A phenylalanine on a loop of YopX protein, from Assiduviridae, is the landmark of this binding site. Near it lie a second loop bearing isoleucine and valine, and a helix rich in charged side chains. Our starting point is a minibinder of 63 residues in three helices.

Target sequence: MREIEFRGISIETNKIIYGSLAVPNMGTNCVYIYNTDSVQYTGELAQYEVYPESIGQHIDYKDKTEKKIFEGDIIRLHTGVSFVDDQLMKVCFHQGSFGLRSLEHDGISVFTSFTPMCAISRDLIDRNIFKEVEEVLEVVGNIHQNKELIK

Starting binder: MTEREELLEILERIHRTGILSDEQEERFEELMVLVMGVDMEKLSKEEQRIQVKKAYEELKAAQ

That phenylalanine is the target's F83. Every structure and binding outcome here comes from evaluating computer models of the interface, and none is measured. Replacements are always in the binder, and each variant is compared with the parent sequence, the best design up to that point.

Is complex formation favoured or disfavoured by R to K at position 16, G to V at position 18 and K to Y at position 45?

Prediction: Strongly disfavoured, with no reliable pose. In the parent, R16 forms a salt bridge with the target's D123, the backbone of G18 hydrogen-bonds to the target's T79, and K45 pairs with the target's D86. Valine may crowd the loop after helix 1, and tyrosine cannot form a salt bridge, but the effects are inseparable.

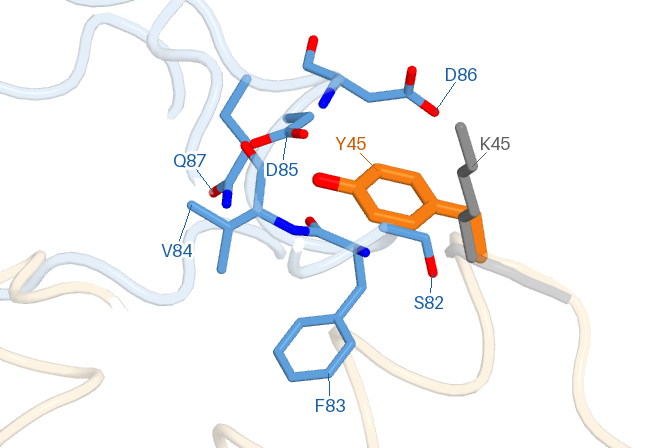
K to Y at position 45 near the target's S82, F83 and D86, with the old side chain gray, the new one orange and target residues blue. These views use one predicted model apiece and draw its polar contacts as dashes; the text follows the consensus of the predictions, so the two can differ.

Say we introduce K to I at position 45 and I to K at position 50. Gain, loss or no real change in binding?

Prediction: Gain. In helix 3, I45 gives up the salt bridge to the target's D86 but still touches its S82, while K50 loses the old contact with the target's I108. Elsewhere, the binder's S21 and D22 reach the target's D126, and D22 pairs with its R127. The benefit may be indirect, since the local losses do not explain it. This variant becomes the parent sequence.

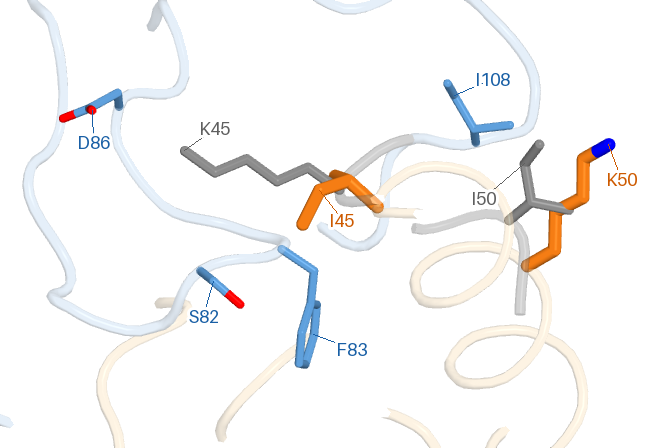
K to I at position 45 and I to K at position 50, with the target's S82, F83, D86 and I108.

Is the variant with S to K at position 21 and I to M at position 45 predicted to bind more strongly?

Prediction: No, it appears to bind far more weakly and has no dependable pose. The parent's S21 rests against the target's D126, and I45 against its S82. Both new side chains are longer and more flexible, which may suit these spots poorly.

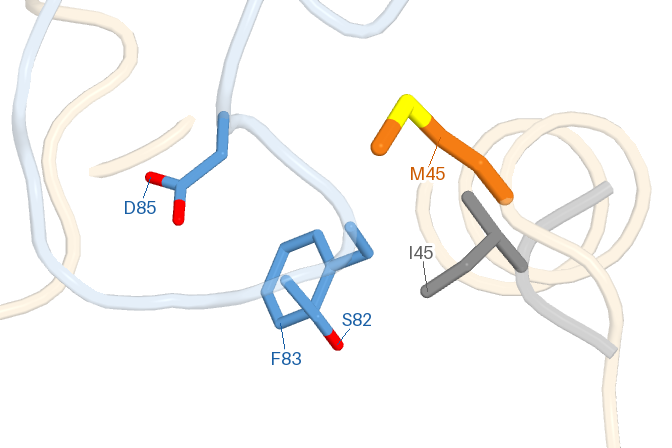
I to M at position 45, beside the target's S82, F83 and D85.

Do R to Q at position 13 and R to N at position 49 impair binding?

Prediction: Yes, severely, and the binder cannot be placed with confidence. R13 in helix 1 forms salt bridges with the target's D123 and D126. R49 in helix 3 lies against the target's F83 and hydrogen-bonds to its backbone. Shorter, neutral amides plausibly lack the reach and charge for these jobs.

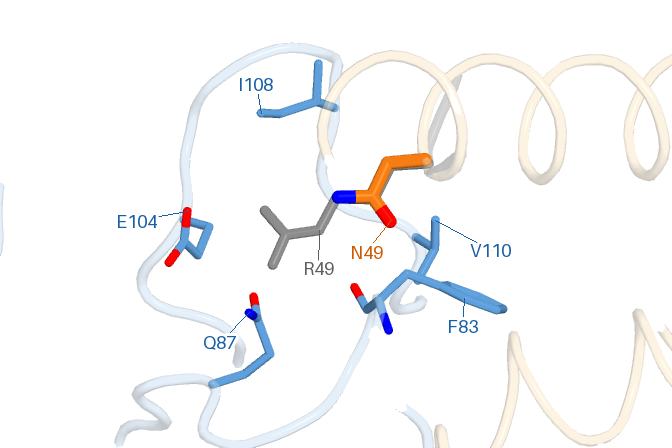
R to N at position 49, with the target's F83, Q87, I108 and V110.

Is the complex favoured or disfavoured by S to E at position 21, D to Q at position 22 and E to L at position 46?

Prediction: Heavily disfavoured, and no convincing pose emerges. Glutamate puts a negative charge where S21 meets the target's acidic D126, and glutamine removes the charge that pairs D22 with the target's R127. Either could hurt. E46 has no lasting target contact to lose.

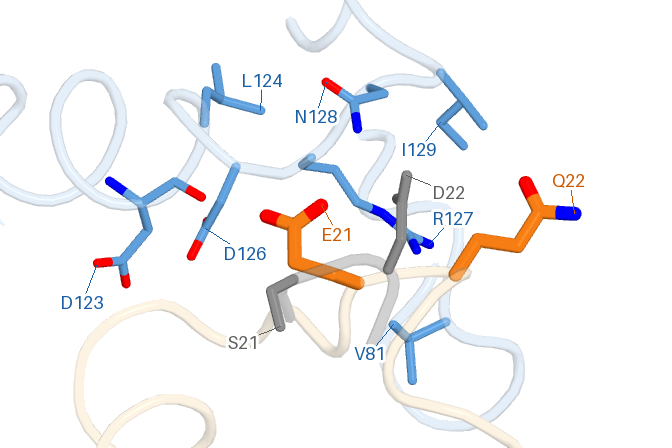
S to E at position 21 and D to Q at position 22, near the target's D126, R127 and N128.

Suppose we make E to V at position 25, E to I at position 46 and V to I at position 52. Gain, loss or no real change?

Prediction: Gain. V25 in helix 2 trades a salt bridge with the target's R127 for contact with its V81. I46 now meets the target's I108, and I52 keeps the contact with its F83 using a slightly larger side chain. The binder's H15 also regains a hydrogen bond to the backbone of the target's V110, while S21 and D22 lose contacts with its D126. Better nonpolar coverage of the target's loops is a likely reason. All three replacements enter the parent sequence.

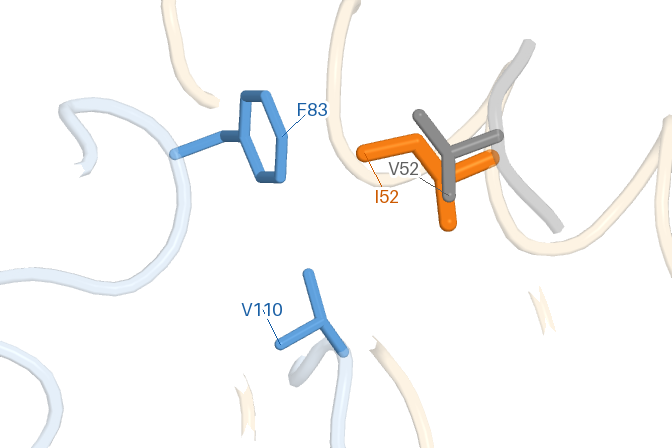
V to I at position 52, beside the target's F83 and V110.

Should R to E at position 16 with Q to M at position 24 give stronger binding?

Prediction: No, it appears comparable, so the parent stays. E16 turns a like-charge approach to the target's R122 into a salt bridge, but sits near the target's negative D123, so the effects may cancel. Its backbone still hydrogen-bonds to the target's T115. M24 lies against the target's R127, as glutamine does.

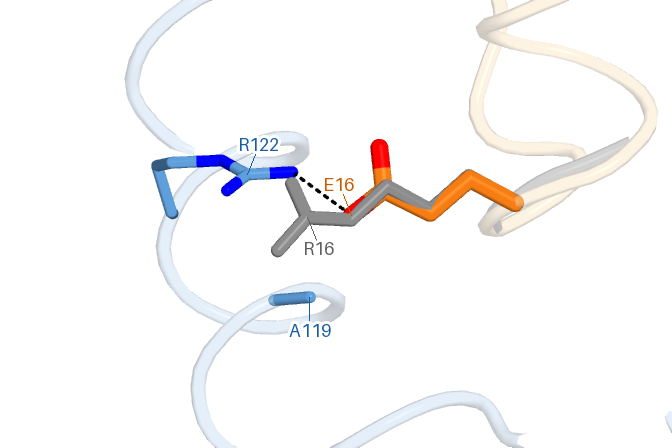
R to E at position 16, with the target's A119 and R122.

Do Q to M at position 24 and E to K at position 29 impair binding?

Prediction: No, binding is left essentially intact, and the parent is retained. M24 again leans on the target's R127, suggesting that this contact does not need an amide. Position 29 makes no sustained target contact with either charge.

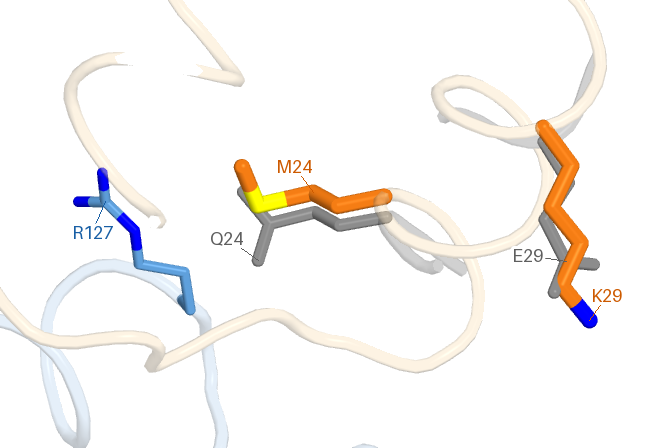
Q to M at position 24 and E to K at position 29, with the target's R127.

Is complex formation favoured or disfavoured by T to S at position 17, I to D at position 19 and R to L at position 49?

Prediction: Strongly disfavoured, leaving no trustworthy pose. The parent's T17 hydrogen-bonds to the target's D123, and I19 nestles against its I120 and L124, an unpromising place for aspartate. R49 now bonds to the backbone of the target's F83 and D85 and pairs with its D106. Leucine can do neither.

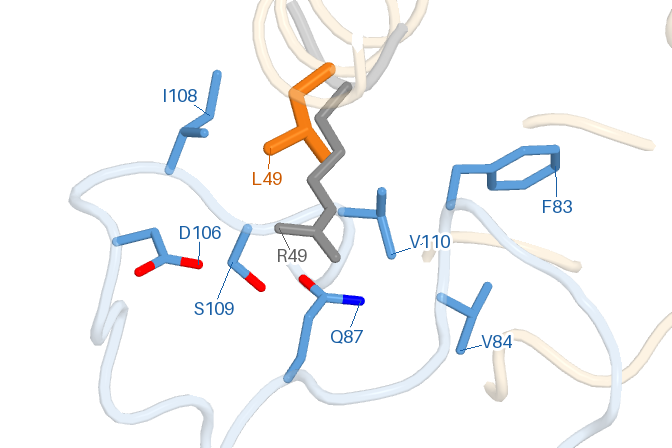
R to L at position 49, among the target's F83, Q87, D106, I108 and V110.

Say we build in R to V at position 16, F to A at position 28 and K to E at position 50. Gain, loss or no real change?

Prediction: A large loss, with the pose unresolved. Alanine removes the ring that F28 sets against the target's F83, a plausible cause. However, R16 borders the target's T115 and K50 now touches its I108, so those replacements may also contribute.

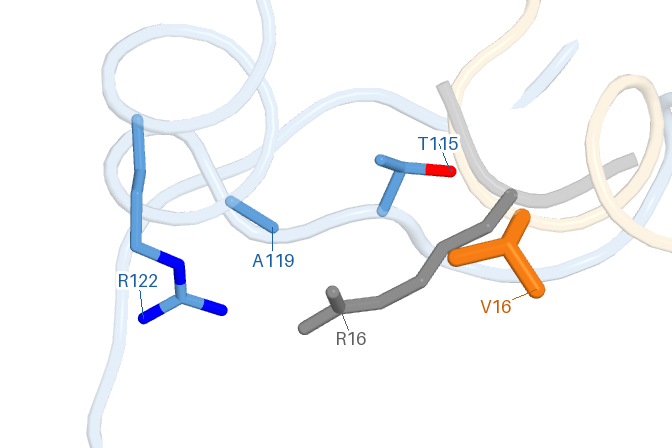
R to V at position 16, near the target's T115, A119 and R122.

Is a variant carrying R to Y at position 16 and R to E at position 49 expected to bind more strongly?

Prediction: No, it appears much weaker, without a credible pose. Glutamate cannot donate the hydrogen bonds of R49 and would be expected to repel the target's D106. The bulky tyrosine near the target's R122 is not tested separately.

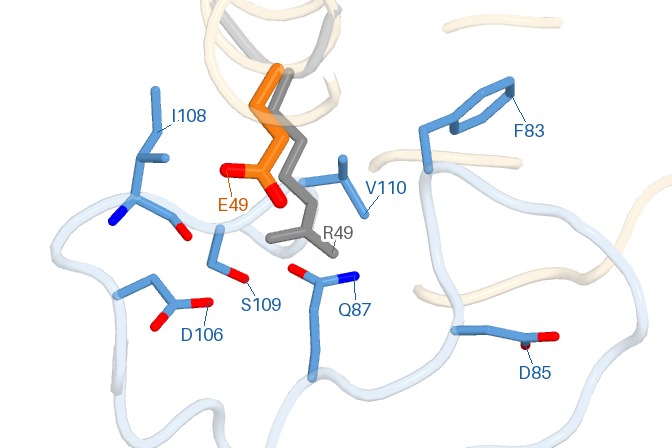
R to E at position 49, with the target's F83, D85 and D106.

Do H to S at position 15 and T to I at position 17 impair binding?

Prediction: Yes, greatly. S15 exchanges the hydrogen bond to the target's V110 for a backbone bond with its T112. I17 loses the hydrogen bond to the target's D123 and instead meets its L77, M89, L100 and F111, while the binder's I19 leaves the target's I120. The new nonpolar contacts look attractive, but they seem to come with a shift away from the target's helix.

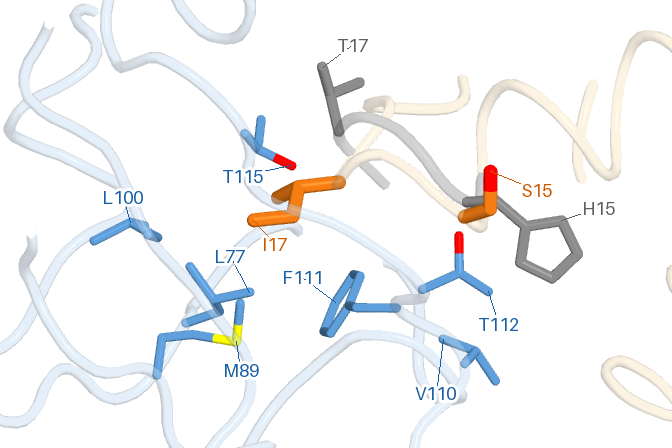
H to S at position 15 and T to I at position 17, with the target's L77, M89, L100, F111 and T112.

Is the complex favoured or disfavoured by H to D at position 15, R to A at position 16 and K to N at position 53?

Prediction: Neither, so the parent stands. D15 hydrogen-bonds to the target's T112 instead of its V110, and N53 swaps contact with the target's I108 for a bond to the backbone of its S109. A16 keeps the backbone bond to the target's T115, which suggests that the arginine side chain is dispensable.

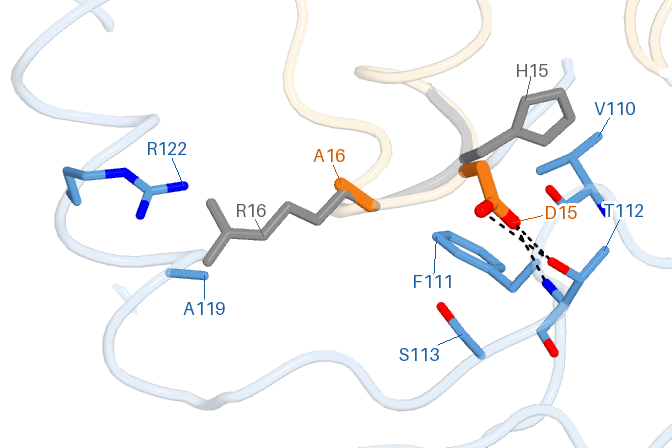
H to D at position 15 and R to A at position 16, near the target's V110, T112 and R122.

Suppose we make S to T at position 21, F to E at position 28 and I to L at position 52. Gain, loss or no real change?

Prediction: A large loss, and no settled pose. The parent's S21 touches the target's I129, while F28 and I52 both press on its F83. Putting a charge beside that ring is the most drastic change, though the two subtler replacements cannot be cleared.

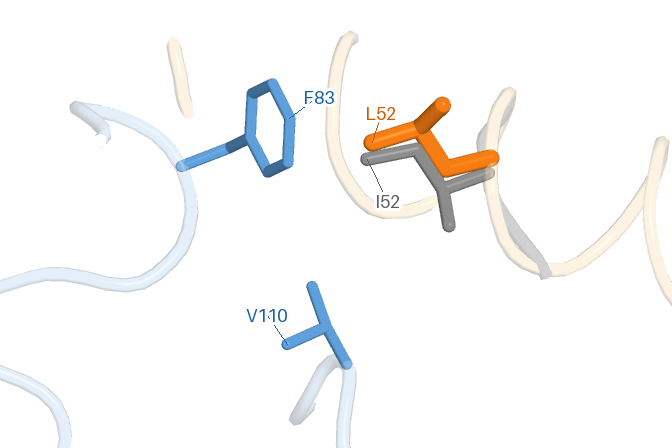
I to L at position 52, beside the target's F83 and V110.

Is the variant with R to K at position 16 and R to V at position 49 predicted to bind more strongly?

Prediction: No, it appears far weaker and finds no reliable pose. Lysine preserves the charge at a position that has accepted glutamate and alanine. Suspicion therefore falls on V49, which is short and cannot supply arginine's polar contacts with the target's F83, D85 and D106.

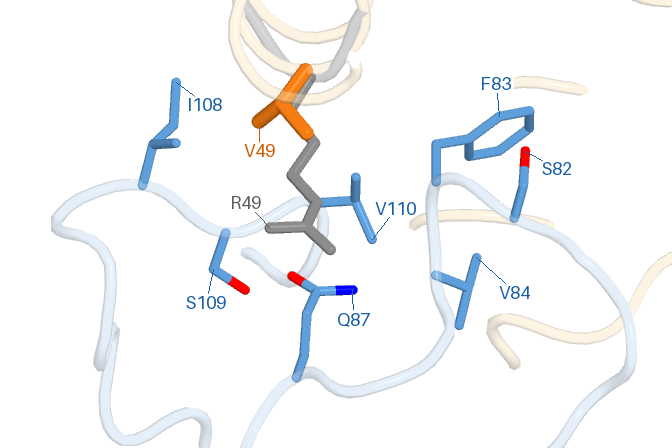
R to V at position 49, with the target's F83, Q87, I108 and V110.

Do R to L at position 16, G to Y at position 18 and I to R at position 52 impair binding?

Prediction: Yes, severely, and the pose is uncertain. The parent's G18 only grazes the target's T79, V81, V84 and F111, and there may be no room for a tyrosine. R52 brings a long, charged side chain to a nonpolar contact with the target's F83. The part played by L16 is unclear.

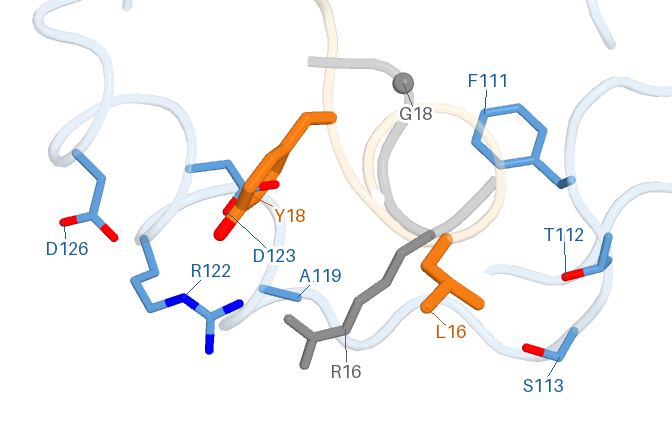
R to L at position 16 and G to Y at position 18, near the target's F111, A119, R122 and D123.

The best design overall carries E to V at position 25, K to I at position 45, E to I at position 46, I to K at position 50 and V to I at position 52. It is predicted to bind far better than the starting binder, with a confidently modelled interface.

Final binder: MTEREELLEILERIHRTGILSDEQVERFEELMVLVMGVDMEKLSIIEQRKQIKKAYEELKAAQ

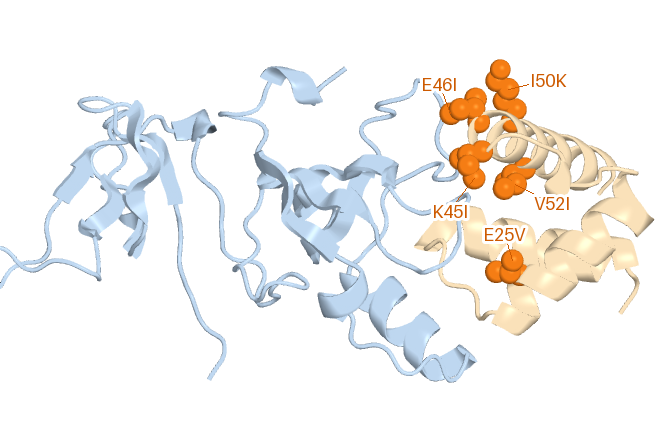
The final complex, with the target pale blue, the binder pale orange and side chains that differ from the start as orange spheres.

For this target, the predictions favour nonpolar side chains around the loop residues. The binder's I14, F28, I45 and I52 surround the target's F83, L20 and V25 cover its V81, and I46 meets its I108. They also favour arginine at position 49, which both packs against these loops and bonds to them: every variant replacing it fares far worse, although none changes it alone. Facing the target's helix, the preferred arrangement has R13 and T17 engaging its D123, and I19 against its I120 and L124.

Binder positions 24 and 29 appear tolerant, and position 16 accepts alanine or glutamate in the combinations tried. The models argue against enlarging G18 or S21, removing the ring of F28, or putting a charge at position 19, 28 or 52. Because the replacements come in groups, each of these cautions remains an inference.